The target is a DUF4376 domain-containing protein from Pseudomonadaceae. Its binding site lies mainly along two helices, and the binder is a 63-residue minibinder with three helices.

Target sequence: MNQFIFVETMQALDEPAIRARFPNTMFPTPIEAHHVDELGIVPLVEDELPALQPGEMLSEGDVRLEAGRAVRGWVVNPPSADFWPGQIASRRYDVEVAGIEVGGLHVTTDDRSKTLIAGAAIEAMLDSDYVLRWKSQSGFIDLSASQVIAVASAVRAHVQGCFDREDELLGTLAAGTFEPSMLEEGWPVTA

Starting binder: SDELEELIERQRRVFAELQATDEDDDERNAELKRELRALMKEVIERDPDNEAPREMFELFLGV

Predicted starting complex, target first:
């Protein structure tokens, strides 16, 4: 990875290119800076890496000359248009499936649990004597039809709150007022 | 009627099977979730006077 700059033209050269340009000169292997300094050739090094903010991307910047060397700078590019909407959606999903507490009961809210809860709620609405045997974090419990409906209503409110917050954050992004710290705030409470 | 009762019974069987299926059996869980959702939709359509089950189904599973 020995790269050099021909100062007169700012042309980048590797060792083969140096040997080709000066075919009547016997260079050692490897070519070092002191072997070529009288030829107007300096080593090329990369500048210190800049600190990046979330989603920022790095590309090569301009080359500048310093005493005895050339330094390749860096350009920090802004995040792609998809980056923050993706982060917001990912955070919304994490909160959505993280579970909730309903009257001291931990209720899982992953997709399987939501499907089962929805099915149980429909049954409970059709049959007031329905009893659900539910696997909770602490074991199986029995829920009456009214308790099943209350749990389902709480899960529904949680999911709605997650999507409401996502929509709010997308609005701040479009308005130019979004701050990354907002991803850690304003979500429905999980358990 | 007899058609609604049959749908409810099928829903109960699929529900019980999904609840009993190993959570790590991704393919079987996906199959049972799909079947249960289809049955819930049919049950909801046969009880048009109750908006609450429809709202719950659409918000939970239709997003």
């Amino acid at each position: 990875m020995n790269q050099f700059i021909f100062v007169e033209t700012m042309q980048a050269l590797d060792e083969p290119a140096i040997r080709a340009r000066f075919p009547n000169t016997m260079f050692p292997t490897p070519i070092e800076a002191h072997h070529v300094d009288e030829l107007g050739i300096v080593p090329l090094v990369e500048d210190e890496l800049p600190a990046l903010q979330p989603g920022e991307m790095l590309s090569e910047g301009d080359v500048r000359l310093e005493a005895g060397r050339a330094v390749r700078g860096w350009v920090v590019n802004p995040p792609s248009a998809d980056f923050w909407p993706g982060q917001i959606a990912s955070r919304r999903y994490d909160v959505e499936v993280a579970g909730i507490e309903v009257g001291g009961l931990h209720v899982t809210t992953d997709d399987r649990s939501k499907t089962l809860i929805a099915g149980a709620a429909i049954e409970a609405m059709l049959d007031s004597d329905y009893v659900l045997r539910w696997k909770s974090q602490s074991g199986f419990i029995d829920l009456s039809a009214s308790q099943v409906i209350a749990v389902a209503s709480a899960v529904r409110a949680h999911v709605q709150g997650c999507f409401d917050r996502e929509d709010e954050l997308l609005g701040t992004l479009a308005a130019g007022t979004f701050e990354p710290s907002m991803l850690e705030e304003g979500w429905p409470v999980t358990a | 009627s007899d058609e609604l009762e049959e749908l409810i019974e099928r829903q109960r069987r699929v529900f019980a099977e999904l609840q009993a299926t190993d959570e790590d059996d991704d393919e079987r869980n996906a199959e049972l979730k799909r079947e249960l959702r289809a049955l819930m939709k049919e049950v909801i359509e046969r009880d048009p006077d109750n908006e609450a089950p429809r709202e719950m189904f659409e918000l939970f599973l239709g997003v």

The site centres on target residues D111–L126 and I149–R156; below, positions up to 63 are the binder's and higher ones the target's. All complexes are modelled, and their binding outcomes are predicted rather than measured. Each design mutates the template, the best binder so far.

## Design 1

What does F15H+K33S+V63L do to the starting binder?

Prediction: It is expected to help greatly, and becomes the template. F15 lay against L116, A120 and L132; histidine stays on L116 and hydrogen-bonds to the L116 and A120 backbone. S33 loosens contact with T115, and position 63 leaves F163. The new bonds may drive the gain, but no mutation is tested alone.

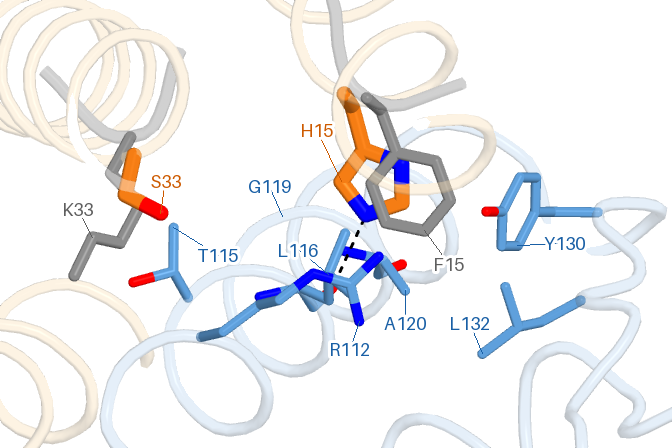
F15H+K33S near target T115, L116 and A120, with old side chains gray, new ones orange and target residues blue. In every panel, a dashed line is a polar contact in that particular model; the text counts only contacts that most of the models share.

## Design 2

How does Q19L+E23F+S33L fare?

Prediction: The set is predicted to be harmful. All three new side chains touch the target, but Q19's hydrogen bond to the R133 backbone and E23's salt bridge to R112 disappear. Nonpolar packing may not repay those losses.

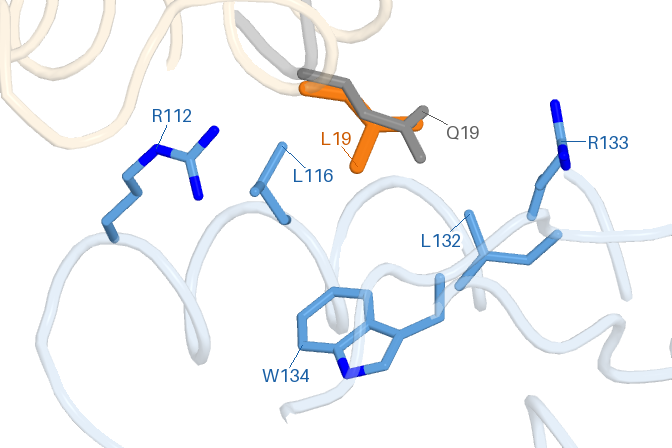
Q19L beside target L116, L132, R133 and W134.

## Design 3

Does L18V+N50F+M56F+L61G change binding?

Prediction: It is predicted to be neutral, so the template stays. V18 keeps leucine's contacts with R112 and L116, F50 newly reaches I122, M125 and L126, and F56 adds S153. Position 61 remains outside the interface. The extra aromatic contact brings no net gain.

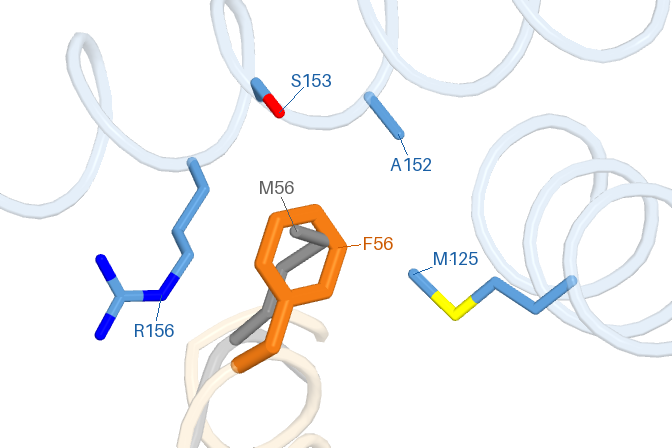
M56F with target M125, A152, S153 and R156.

## Design 4

What follows from L18W+L36M+M56D+F57I?

Prediction: A far weaker binder is expected. In the template, L18 meets R112 and L116, L36 meets T115, and M56 and F57 cover a patch including I122 and M125. The mutant cannot be placed reliably, so crowding by tryptophan and burial of aspartate's charge are only possible causes.

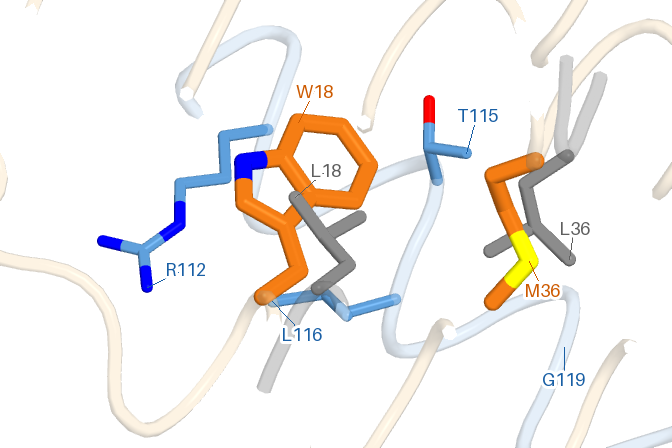
L18W+L36M near target R112, T115 and L116.

## Design 5

What is the effect of F60W+L61H?

Prediction: The pair is predicted to be harmless, but is not kept. W60 retains phenylalanine's contacts with I117, A118, V155 and R156 and adds K114, suggesting room for a larger ring. Position 61 still has no lasting partner.

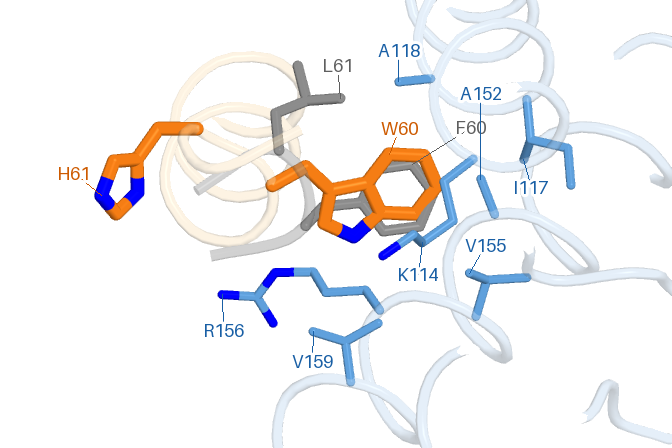
F60W+L61H with target K114, I117, A118 and V155.

## Design 6

How does R12L+E23K+N50R+F57L compare with the template?

Prediction: It is expected to hurt. Positions 12 and 23 lose their salt bridges to E123 and R112, and L57 gives up phenylalanine's packing against A118, A121 and I122. A new bond from R50 to the M125 backbone apparently cannot compensate.

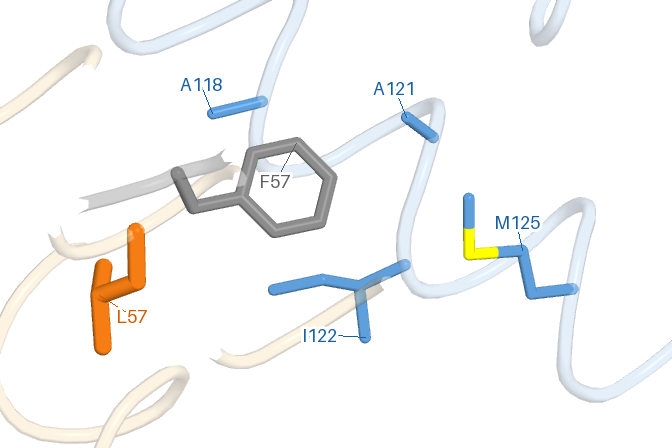
F57L opposite target A118, A121 and I122.

## Design 7

Where does R12Y+L36F+R37E lead?

Prediction: A neutral result is predicted, leaving the template in place. Y12 touches E123 without arginine's salt bridge, E37 drops the hydrogen bond to T115, and F36 adds G119. The binder shifts and S33 now bonds to T115, perhaps offsetting the losses.

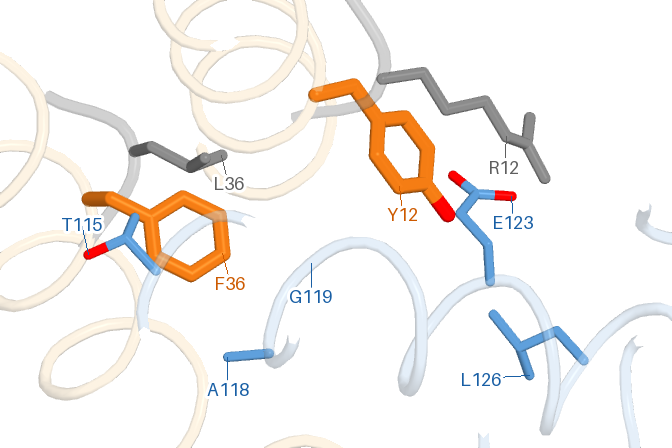
L36F+R12Y with target T115, G119 and E123.

## Design 8

What happens with Q11H+R12K?

Prediction: This is expected to be a stronger binder, and is the new template. Q11 only grazed G119 and I122; histidine rests against both and E123, and hydrogen-bonds to the G119 backbone. K12 touches E123 but loses the salt bridge, making H11 the likelier contributor. Glycine's lack of a side chain plausibly lets the ring approach.

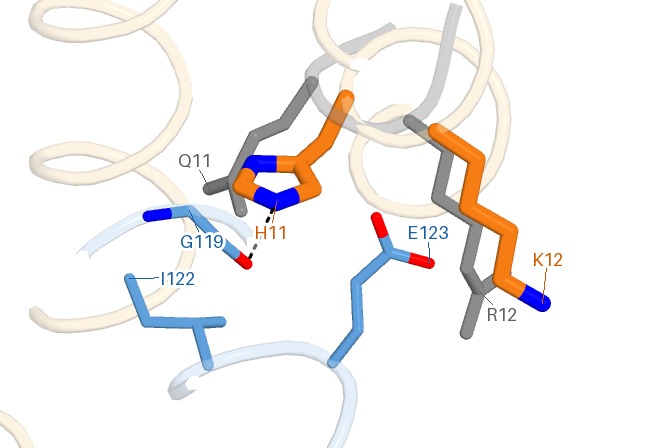
Q11H+R12K beside target G119, I122 and E123.

## Design 9

How does binding respond to I8R+L36F+R37K+F60Y?

Prediction: The combination is predicted to be highly deleterious. R8 gains a salt bridge to E123 and F36 reaches G119, but K37 loses the T115 bond, and Y60 trades A152 and R156 for K114. H15 also loses its A120 bond. Tyrosine's hydroxyl may suit this largely nonpolar patch poorly.

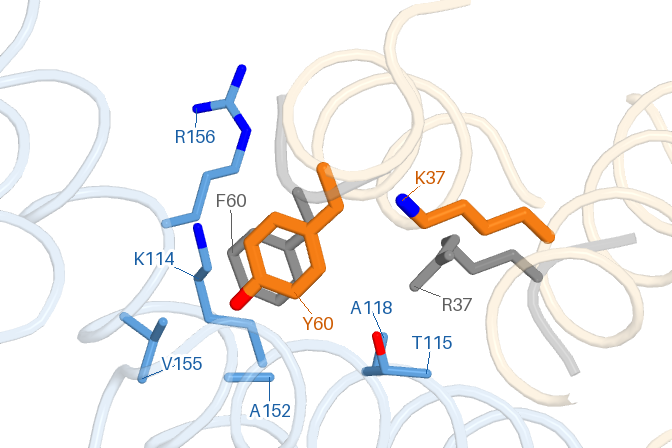
F60Y+R37K near target K114, T115, A152 and R156.

## Design 10

What comes of Q19A+S33M+D47V+L61A?

Prediction: These mutations are predicted to be beneficial and pass into the template. Where serine hardly reached T115, M33 lies against D111, R112 and T115. V47 replaces a charge near L126 with nonpolar contact. These gains may outweigh the R133 bond lost at A19, whose backbone still bonds to R112. A61 stays off the target.

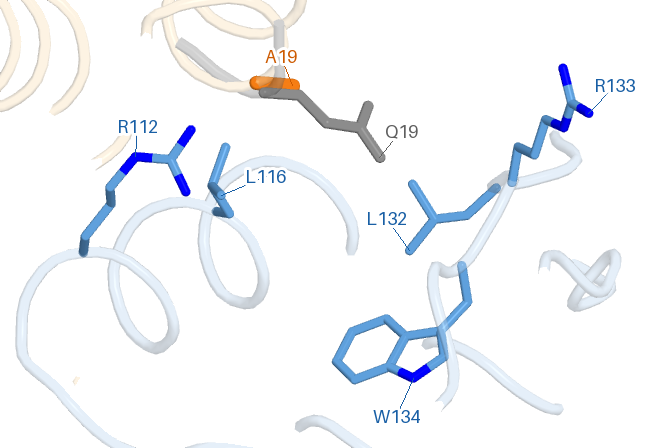
Q19A with target R112, L116 and R133.

## Design 11

Does E23Q+A52E+M56Q make a difference?

Prediction: It is expected neither to help nor to hurt, and is set aside. Q23 loses the R112 salt bridge, E52 makes fuller contact with M125, and Q56 touches M125 as methionine did. That salt bridge appears dispensable here.

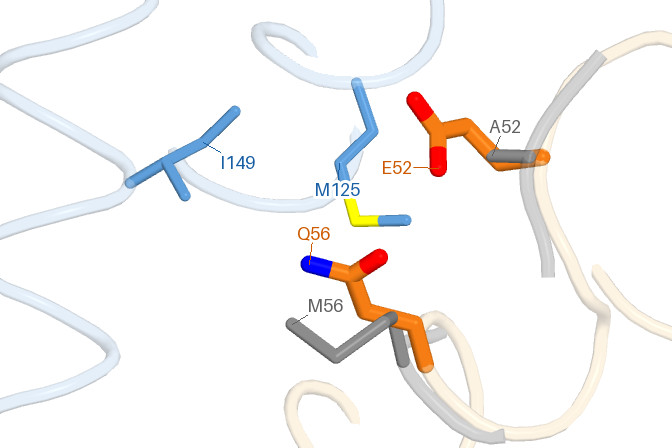
M56Q+A52E beside target M125 and I149.

## Design 12

How does I8Y+I44A+F57V turn out?

Prediction: The changes are predicted to be harmless, without displacing the template. Y8 adds E123 to its L126 contact, A44 leaves I122, and V57 loses L126 while holding I122 and M125. Gains and losses may cancel.

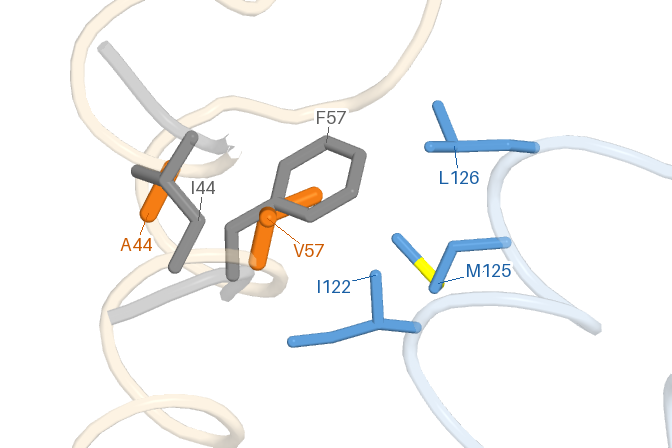
F57V+I44A near target I122, M125 and L126.

## Design 13

What does R37K+M56R+L59G bring?

Prediction: Its predicted effect is neutral, and the template stands. K37 touches T115 without arginine's hydrogen bond, while positions 56 and 59 now only brush M125 and R156, respectively. The weakened contacts seem secondary.

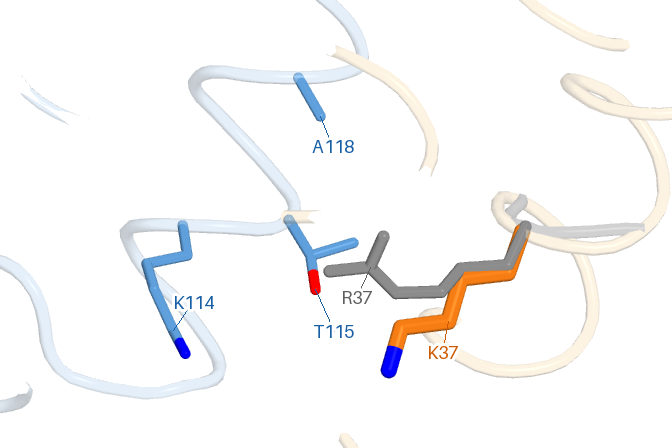
R37K with target K114, T115 and A118.

## Design 14

What results from N29A+R37D+V43L+L63Y?

Prediction: It is expected to hurt badly. A29 and D37 lose hydrogen bonds to R112 and T115, respectively, and position 43 remains marginal. L63, which by now sits among I117, A118, V155 and R156, becomes a tyrosine lying against E96, K114 and F163 instead. Both the lost bonds and this relocation could matter.

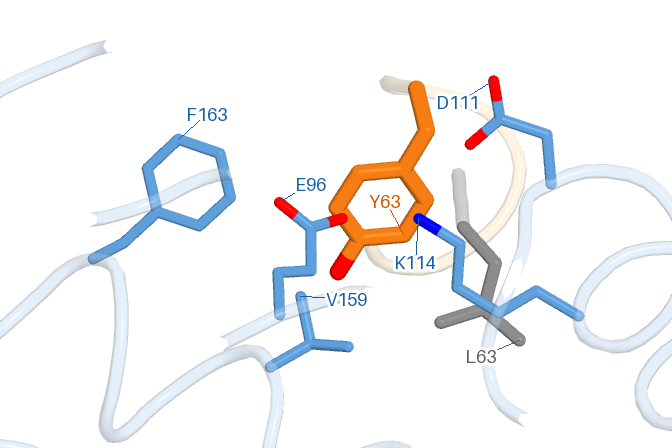
L63Y near target E96, K114 and F163, with the old binder overlaid on the new pose.

## Design 15

How does L18W+M33Y perform?

Prediction: The pair is predicted to be very harmful. L18 and M33 both sat against T115, and no dependable placement emerges for their larger replacements. Design 4 also contains L18W, hinting at limited space there, though neither design isolates it.

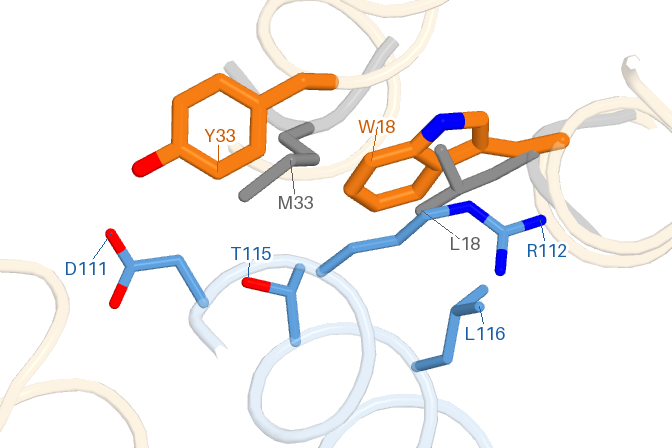
L18W+M33Y with target D111, R112, T115 and L116.

## Design 16

What does H15T+L36H+F57W+L63I do?

Prediction: This is expected to be a much weaker binder. T15 loses histidine's bonds to L116, A120 and E123, probably being too short. W57 keeps only I122 and I63 only A118, while H36 gains contact with T115. The losses cannot be weighed separately.

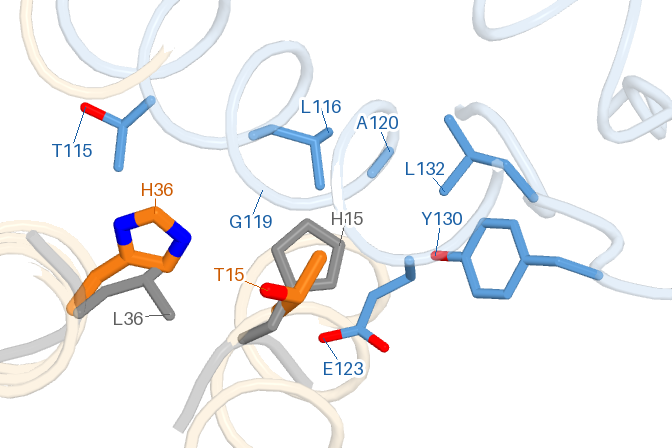
H15T+L36H near target T115, L116, A120 and E123.

## What the target wants

The best binder is Design 10, predicted to be far stronger than the start. It carries Q11H+R12K+F15H+Q19A+K33M+D47V+L61A+V63L.

Final binder: SDELEELIERHKRVHAELAATDEDDDERNAELMRELRALMKEVIERVPDNEAPREMFELFAGL

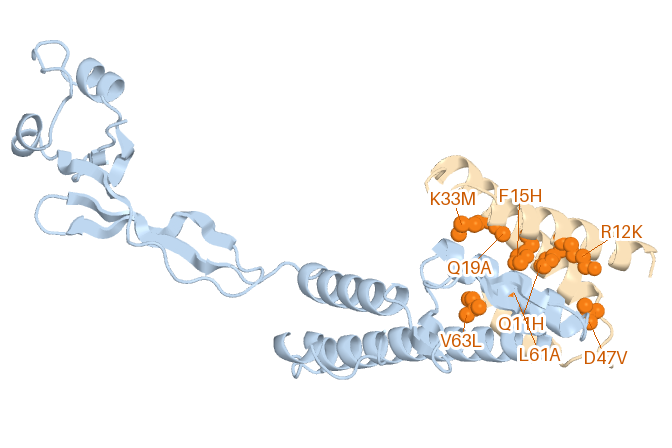
The final complex, target pale blue and binder pale orange, with side chains that differ from the start as orange spheres.

The predictions favor histidines at binder positions 11 and 15, lying close to target G119 and A120, with H15 bonding to the target's backbone. Around R112 and T115, they favor a modest aliphatic residue at 18, a hydrogen-bonding N29 and a flexible M33. Nonpolar M40, V47 and F57 cover I122, M125 and L126, while an aromatic F60 and an aliphatic L63 span the two target helices.

Salt bridges from positions 12 and 23 look individually expendable, and extra contacts do not guarantee a gain. Although the mutations come in groups, the predictions argue against bulky rings at 18 and 33, threonine at 15, tyrosine at 60 or 63, and removing several polar contacts at once.